The binder covered a mostly helical surface of RNase P component 2, an archaeal protein. Leucine, isoleucine, phenylalanine and alanine side chains formed a nonpolar patch there, with charged residues around it.

Target sequence: MASKIKKLRLRPSARDRRRYFLVRARNEDVEKAILNYVGILGFARSAYMKVNLDAGDFKLEIGNGYIIGSCLVGSLDEVRAGLALVGIRVERVSGTLRGLKEKK

The binder was a nanobody of 121 residues, starting from this sequence: EVKLVESGGGLVQPGGSLRLSCAASGRTFSSLVMGWYRQTPGKQRDLVAGITPHGTTLYGDSVKGRFTISRDNTKNTVYLQMNSLKPEDTAVYYCAAASLGGSSGDTLAYWGQGTQVTVSS

The two are predicted to dock like this:
């Protein structure tokens, strides 16, 4: 039996989807880099958030000094650019938190 | 909808200090990106300082080390402490807020009415 889930009924635009990324930095430094590059309006547009690793249904094994950030897909390029200007490398990007895990 | 009301402007001598306040009402204050802009006649508004919901700050180059932005989420208020004021700081100062617009996804910007700061002997 095929799923009756109404996926097409409530489709946000691609710009409403989030991307998750792994970075080696403190959240303050990530936010400052983004804010400095895109300003107040750009920061709000990005919907940047640090992912709380202790809140979900899983914990990612990430190294010391790493955090997971997230932003709307439409802002990912400018977020990466702002981070790059201050030497913060985005190591992985995924449309889901699960996609950031290393395969065992 | 967000309504912003500035206060604390005035006339001050060079080297003096002022503290601007911006009270916000409406949308959840704790989720807003807040900032201060200033404008002199004939020029565009310049960013003075910004602060994220989590307290990360940004300053314009000409005010770094002299101005401090802060927020108090329990009072729905953002502040700008302005020290070591110079005549070049003379401007109308505007409080600003930004958020994503609900279901539309548009970025929304809100502005206060402005408060005059004049630095003159």
């Amino acid at each position: 039996m095929a799923s009756k889930i109404k996926k097409l009924r409530l489709r946000p635009s691609a710009r409403d989807r989030r991307r998750y990324f792994l970075v080696r930095a403190r959240n303050e430094d990530v936010e400052k880099a983004i804010l400095n590059y895109v300003g107040i309006l750009g920061f709000a547009r990005s919907a940047y958030m640090k992912v709380n690793l202790d809140a979900g249904d899983f914990k990612l094994e990430i190294g010391n000094g790493y955090i997971i950030g997230s932003c709307l897909v439409g802002s990912l390029d400018e977020v990466r650019a702002g981070l790059a200007l201050v030497g913060i490398r985005v190591e992985r990007v995924s449309g889901t938190l699960r996609g950031l895990k290393e395969k065992k | 909808e967000v309504k912003l009301v500035e206060s604390g402007g005035g006339l001050v001598q060079p080297g003096g200090s002022l503290r601007l306040s911006c009270a916000a009402s409406g949308r959840t204050f704790s989720s807003l990106v807040m900032g201060w802009y200033r404008q002199t006649p004939g020029k565009q508004r310049d960013l003075v300082a910004g602060i994220t919901p989590h307290g990360t700050t940004l300053y314009g180059d000409s005010v770094k080390g002299r101005f401090t932005i802060s927020r108090d989420n329990t009072k729905n208020t953002v502040y700008l402490q302005m020290n070591s004021l110079k005549p070049e700081d003379t401007a109308v100062y505007y409080c600003a807020a930004a958020s994503l617009g609900g279901s539309s996804g548009d970025t929304l910007a809100y502005w206060g009415q402005g408060t005059q700061v004049t630095v003159s002997s």

All the structures and outcomes described here were predicted by a model, and none was measured in an experiment. Residues are numbered sequentially along each chain, without an antibody scheme. At each step, a script mutated the parent sequence, meaning the best design up to that point.

In the starting model, the binder's Val33 (CDR1), Tyr37 (framework) and Ala98 (CDR3) gathered around target Ile40. CDR2 lay along the target helix bearing Glu31 and Leu35, while Leu100 in CDR3 reached target Arg45 and Leu72.

## Step 1: V33W

V33W, in CDR1, came out far behind the parent sequence in the prediction. Valine had nestled against target Ile40, Phe43 and Ala44, and with tryptophan the binder could no longer be placed reliably. The double ring was probably too large for that space.

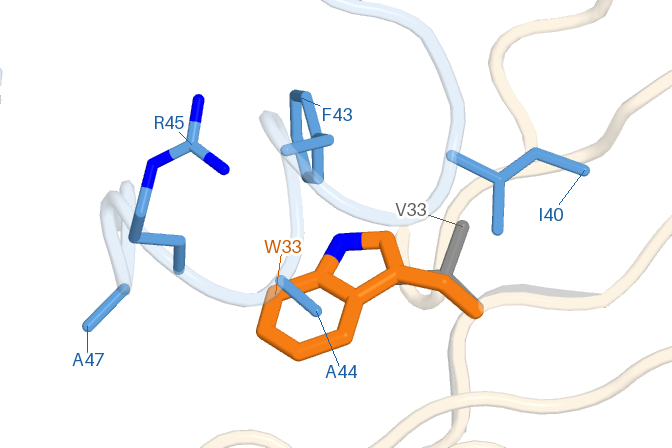
V33W near target Ile40, Phe43 and Ala44, with the old side chain in gray, the new one in orange and target residues in blue. Dashes in these pictures mark polar contacts in a single prediction; the text goes by what most predictions agree on, which may be fewer bonds.

## Step 2: T107V

The CDR3 mutation T107V finished about level with the parent sequence and was not kept. Threonine had only grazed target Leu41, Ala44 and Arg45. Valine, which has a methyl in place of the hydroxyl, settled against Leu41 and Arg45, but the closer fit brought no clear gain here.

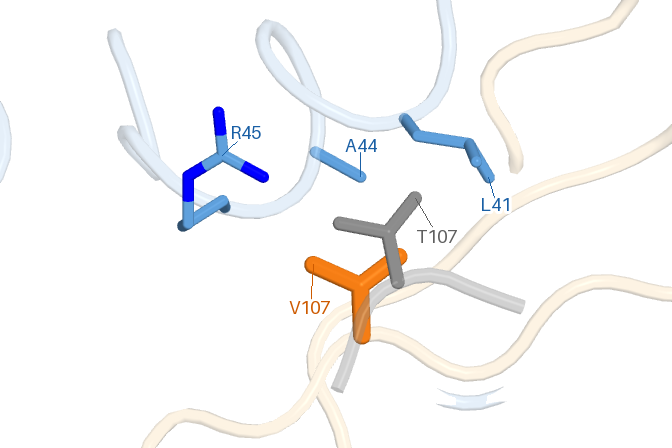
T107V beside target Leu41, Ala44 and Arg45.

## Step 3: A98L

With A98L in CDR3, the design came out ahead in the prediction and became the parent sequence. Alanine had touched target Ile40 and Leu41, and the longer leucine reached Ala44 as well.

The binder also shifted. Its Thr52 and Thr56 met target Leu35, and its Thr57 made a backbone hydrogen bond to target Lys32, while its Leu58 left target Asn36. The gain could have come from the added nonpolar contact, the reseating of CDR2, or both.

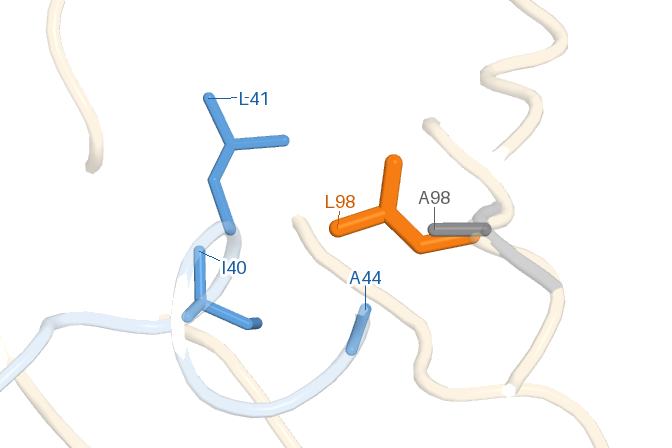
A98L with target Ile40, Leu41 and Ala44.

## Step 4: L98G

L98G removed that side chain altogether and came out roughly even, so Leu98 stayed. Glycine hardly reached target Ile40, Leu41 and Ala44, and the binder shifted again, giving up its new CDR2 contacts. In exchange, binder Leu58, Thr107 and Ala109 met target Asn36, Arg45 and Leu41, respectively. These contacts may have compensated, which suggested that bulk at position 98 was only one way to seat the binder.

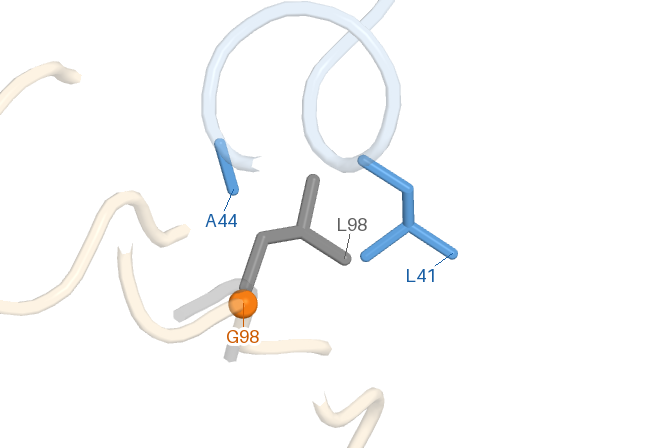
L98G next to target Leu41 and Ala44.

## Step 5: V33Y

The prediction put V33Y far behind the parent sequence. Valine had been resting on target Phe43 and Ala44, whereas tyrosine left no dependable model of the complex. As with tryptophan, the likely cause was an aromatic ring crowding a site suited to a compact side chain.

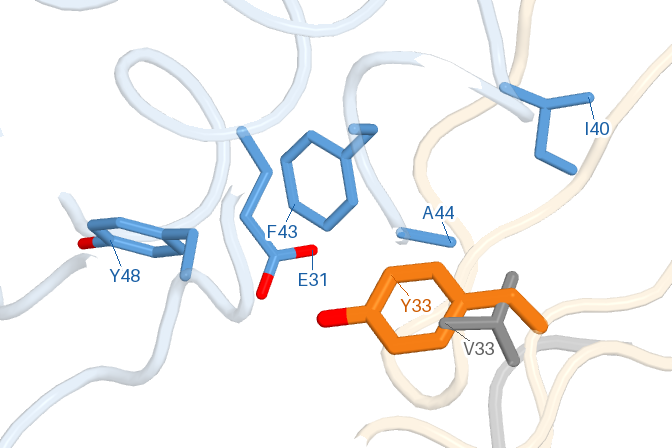
V33Y among target Glu31, Ile40, Phe43, Ala44 and Tyr48.

## Step 6: G50Y

G50Y, in CDR2, also fell far behind in the prediction. Glycine had been in faint contact with target Ile40, and the variant had no convincing docked position. A weak contact need not mean spare room, and the absence of a side chain may have been what let the target approach.

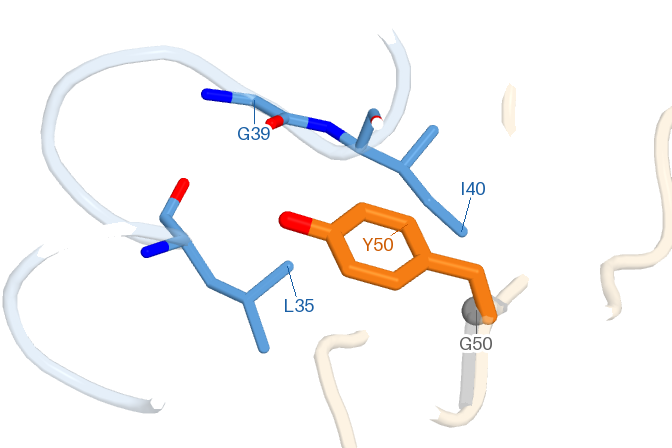
G50Y near target Leu35, Gly39 and Ile40.

## Step 7: G35L+S99Y+S103P+D106E

G35L+S99Y+S103P+D106E, spanning CDR1 and CDR3, came out far behind. Binder Gly35, Ser99 and Ser103 had brushed target Ile40, Ala44 and Asp16, respectively, and binder Asp106 had formed a salt bridge with target Arg11. No reliable arrangement survived the changes. Added bulk near the nonpolar patch or a proline constraining the loop could have been responsible, but the effects could not be separated.

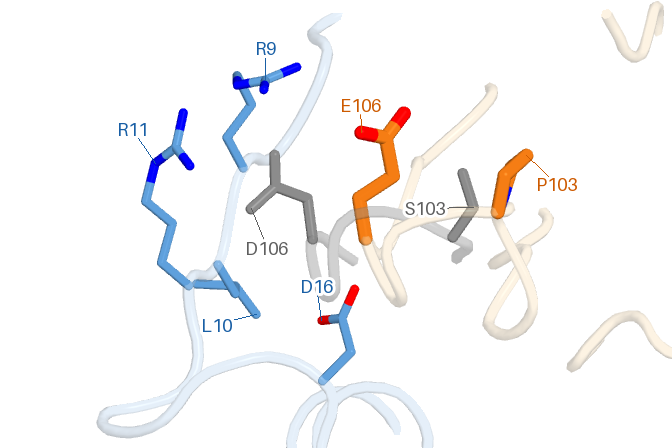
D106E and S103P with target Arg9, Leu10, Arg11 and Asp16.

## Step 8: T52K+L98W+G105H+Y110M

Together, T52K+L98W+G105H+Y110M landed far behind the parent sequence, with the binder's placement left uncertain. Binder Thr52 had hydrogen-bonded to target Glu31 and lain against target Leu35 and Phe43, while binder Leu98 had covered target Ile40, Leu41 and Ala44. Gly105 and Tyr110 in CDR3 had made no lasting contact. That made the larger residues at 52 and 98 the natural suspects, though this step isolated neither.

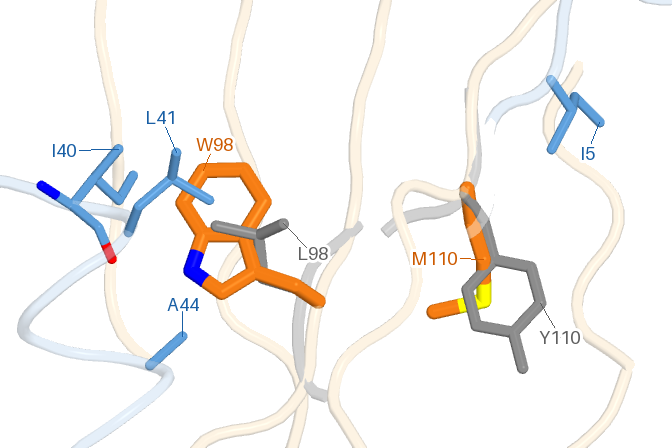
L98W and Y110M with target Ile5, Ile40, Leu41 and Ala44.

## Step 9: T107V

T107V, now made alongside Leu98, came out ahead in the prediction and was carried forward. Valine turned threonine's glancing contacts with target Ala44 and Arg45 into close packing, and binder Leu100 moved from target Ala47 to Arg45. Despite its charged tip, arginine has a hydrocarbon stem that can suit a nonpolar neighbor.

The same mutation had been neutral in step 2. Its value apparently depended on A98L, perhaps through the shift in the binder's position.

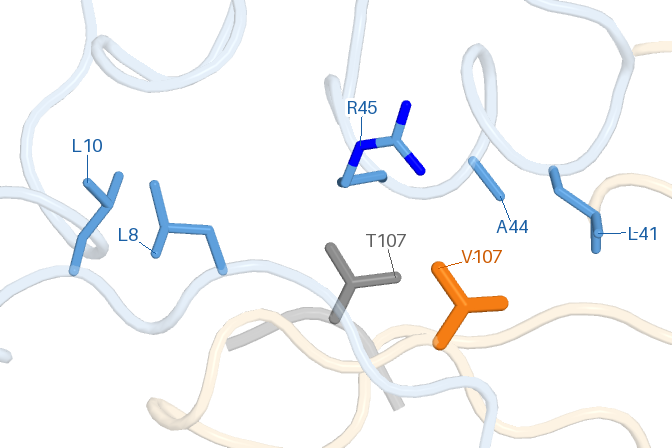
T107V among target Leu8, Leu10, Leu41, Ala44 and Arg45.

## Step 10: A109L

A109L, in CDR3, left the prediction essentially unchanged and was set aside. Alanine had just skimmed target Ser3. Leucine formed a backbone-to-backbone hydrogen bond with that serine and leaned on target Leu41. The contacts did not explain why these additions earned nothing.

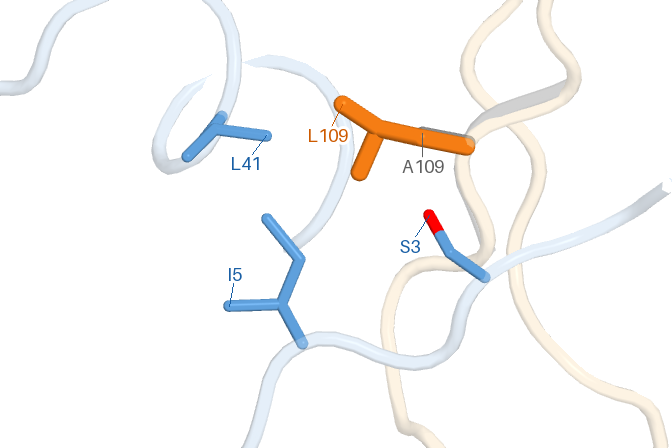
A109L beside target Ser3, Ile5 and Leu41.

## Step 11: L58E

In CDR2, L58E came out behind the parent sequence. Leucine had lain across target Leu35, Gly39 and Ile40, which glutamate scarcely touched. Target Ile40 also lost contact with binder Tyr37, though it gained binder Val33. A carboxylate prefers water or polar partners and was probably a poor substitute on this nonpolar stretch.

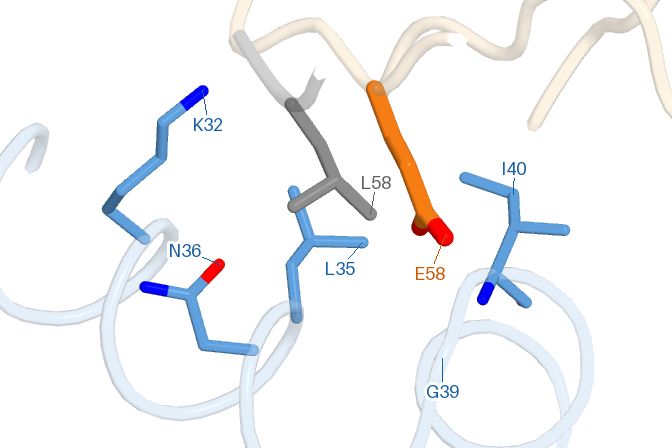
L58E with target Lys32, Leu35, Asn36, Gly39 and Ile40.

## Step 12: H54N

The CDR2 mutation H54N ran about even in the prediction and was not retained. Histidine had sat loosely by target Asn27 and Glu31. Asparagine made a hydrogen bond to Glu31, but binder Thr52 lost its packing against that glutamate. The two changes may have canceled, and an exposed hydrogen bond often adds little because water is an equally good partner.

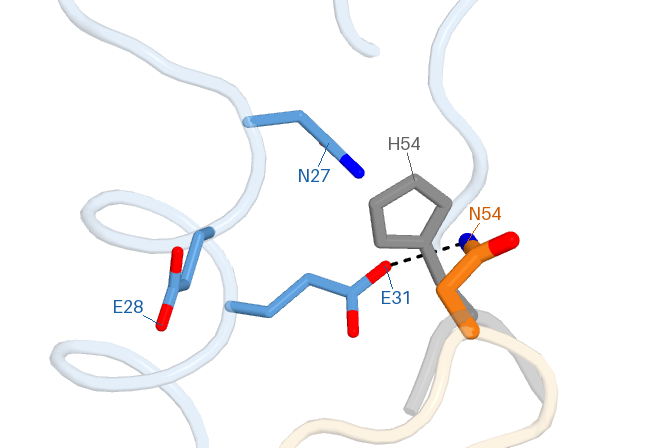
H54N near target Asn27, Glu28 and Glu31.

## Step 13: G35I+L58H+S104E+Y110W

The prediction placed G35I+L58H+S104E+Y110W behind the parent sequence. The binder's new Ile35 pressed on target Ile40, which gained binder Val33 but lost binder Tyr37 and Leu98. Histidine at 58 held on to target Leu35 while letting go of Gly39 and Ile40.

In CDR3, Glu104 remained marginal to target Arg15, Trp110 found no steady partner, and Leu100 traded target Arg45 for Ala47 and Met49. Disturbed packing around target Ile40 was a plausible cause, but no single mutation could be blamed.

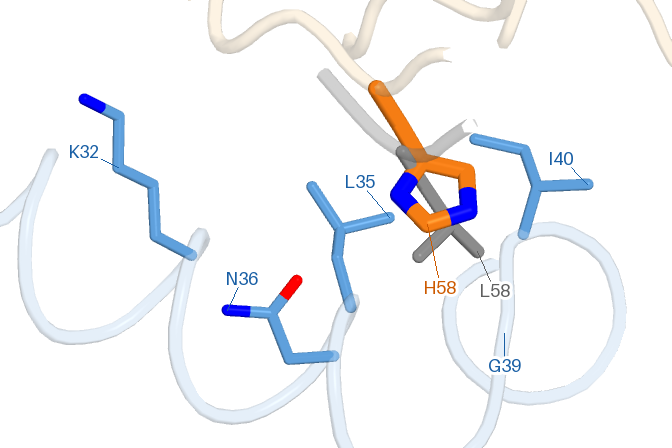
L58H with target Lys32, Leu35, Asn36, Gly39 and Ile40.

## Step 14: L58N

L58N came out behind in the prediction. Asparagine kept leucine's contact with target Leu35 but not those with Gly39 and Ile40, and binder Thr52 and Thr56 slipped off target Leu35. Since this neutral residue fell behind just as glutamate had, the shared problem seemed to be lost nonpolar surface more than charge.

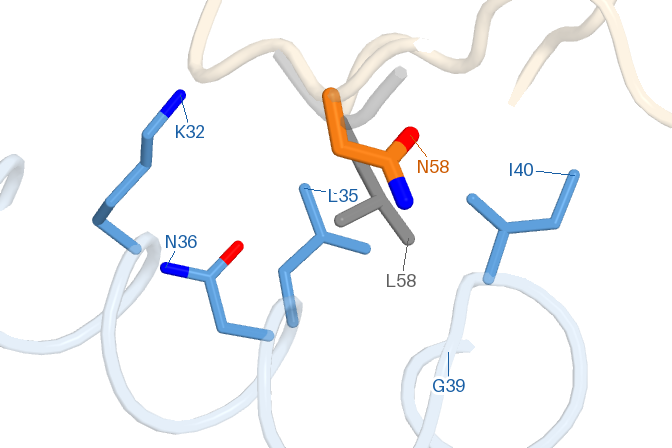
L58N beside target Leu35, Asn36, Gly39 and Ile40.

## Step 15: G102L+S103G+D106R+A109K

G102L+S103G+D106R+A109K, all in CDR3, came out ahead in the prediction and became the parent sequence. Where binder Ser103 had only brushed target Arg15 and Asp16, glycine made backbone hydrogen bonds to both, perhaps because it let the loop bend more freely. Binder Lys109 lay against target Leu41, whereas alanine had merely grazed target Ser3.

Position 102, previously without a steady contact, now lightly touched target Asp16, and position 106 lost its faint contacts with target Lys7 and Arg9. The binder shifted too, bringing its Val107 onto target Leu41, while its Thr52 and Thr56 lost packing on target Glu31 and Leu35, respectively. The gain could be credited only to the mutations as a group.

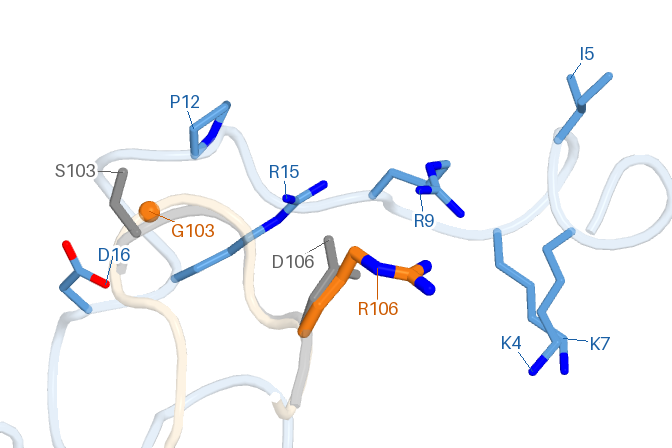
S103G and D106R with target Lys7, Arg9, Pro12, Arg15 and Asp16.

## Step 16: H54K

H54K roughly tied with the parent sequence, so histidine remained. Lysine hovered near target Asn27 and Glu31 just as loosely, and binder Leu98 and Lys109 lost their packing on target Leu41. Putting a positive charge near the glutamate was not enough to make a salt bridge.

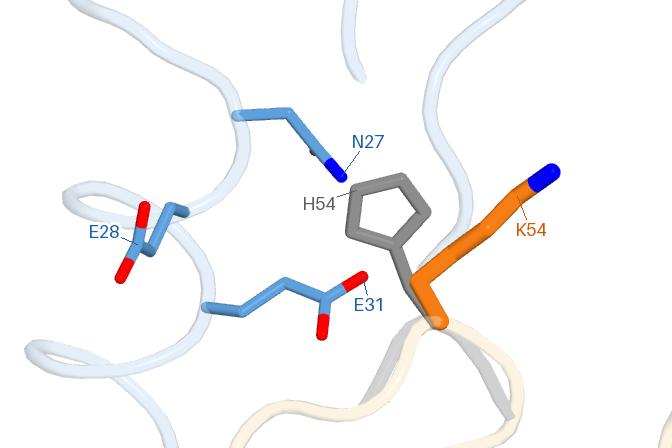
H54K near target Asn27, Glu28 and Glu31.

## Step 17: G50R+L58I+S104D+G105D

With G50R+L58I+S104D+G105D, the design dropped far behind in the prediction and had no trustworthy binding mode. In CDR2, Gly50 had skimmed target Ile40 and Leu58 had rested on target Leu35 and Ile40. In CDR3, Ser104 had made a backbone hydrogen bond to target Arg15, and Gly105 had lightly touched target Arg15 and Arg45. Crowding by arginine at 50 would fit the G50Y result, but the other mutations could also have contributed.

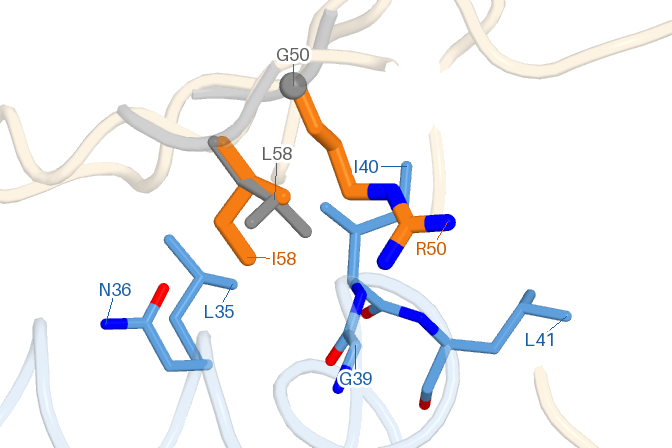
L58I and G50R with target Leu35, Asn36, Gly39, Ile40 and Leu41.

## Step 18: T52K

On its own, T52K came out far behind the parent sequence. Threonine had combined a hydrogen bond to target Glu31 with packing on target Leu35 and Phe43, and lysine left no credible complex. Although its charge complemented the glutamate, lysine was probably too long for the site. This mutation may therefore have been enough to cause the setback in step 8.

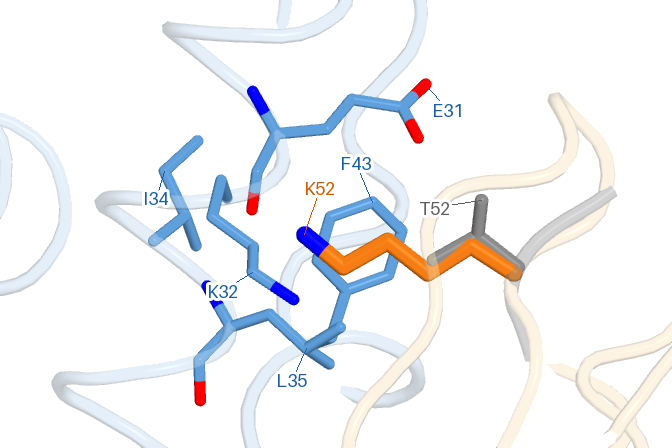
T52K among target Glu31, Lys32, Ile34, Leu35 and Phe43.

## Step 19: L58I

L58I alone came out about level in the prediction and was not adopted. Isoleucine kept leucine's contact with target Leu35 but lost Ile40. Binder Thr52 and Thr56 regained packing on target Glu31 and Leu35, respectively, while binder Lys109 left target Leu41. Set against glutamate and asparagine, this suggested that nonpolar character mattered more here than exact shape.

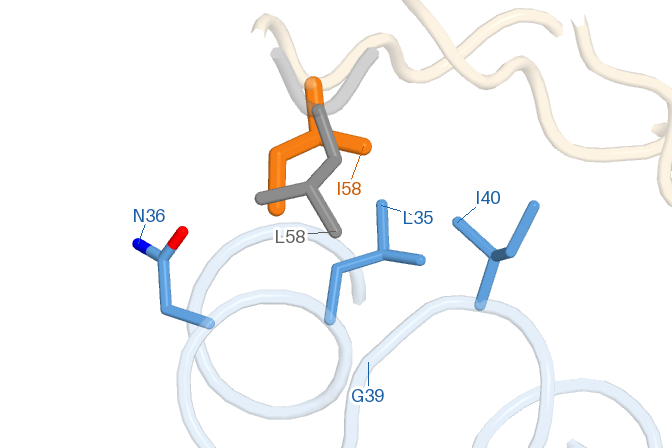
L58I beside target Leu35, Asn36, Gly39 and Ile40.

## The resulting design

The best design was the parent sequence from step 15, carrying A98L+G102L+S103G+D106R+T107V+A109K. It came out far ahead of the starting nanobody in the prediction, with a confidently modelled interface.

Final sequence: EVKLVESGGGLVQPGGSLRLSCAASGRTFSSLVMGWYRQTPGKQRDLVAGITPHGTTLYGDSVKGRFTISRDNTKNTVYLQMNSLKPEDTAVYYCAALSLGLGSGRVLKYWGQGTQVTVSS

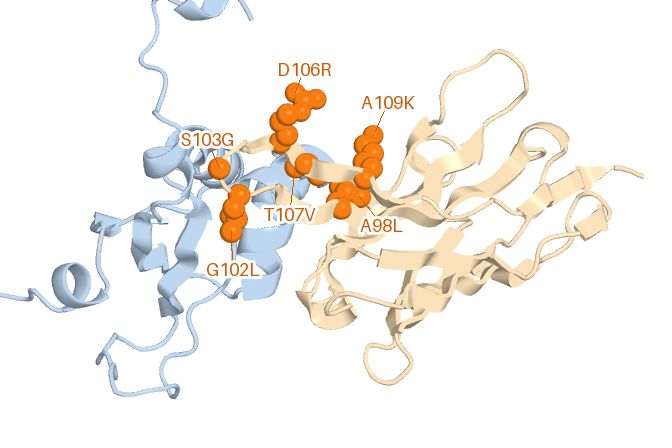
The whole final complex, with the target in pale blue, the binder in pale orange and side chains that differ from the start as orange spheres.

## What this target wants from a binder

The predictions favored aliphatic side chains over the target's nonpolar patch. Binder Val33 met target Phe43 and Ala44, the framework's Tyr37 and Leu47 flanked target Ile40, and leucine or isoleucine at binder position 58 covered target Leu35. In CDR3, Leu98 and Val107 together spanned target Ile40, Leu41, Ala44 and Arg45, although glycine had matched leucine at 98 before Val107 arrived.

Around that patch, they favored small residues making hydrogen bonds. Binder Thr52 and Thr56 engaged target Glu31, binder Thr57 made a backbone bond to target Lys32, and CDR3 reached target Arg15 through Gly103 and Ser104 and target Asp16 through Gly103. That glycine was tested only as part of a group. Single mutations at binder positions 54 and 109 made little difference, even when they added contacts.

The changes to avoid, by these predictions, were large aromatic rings at binder position 33, bulk in place of Gly50, lysine in place of Thr52, and polar or acidic residues at 58.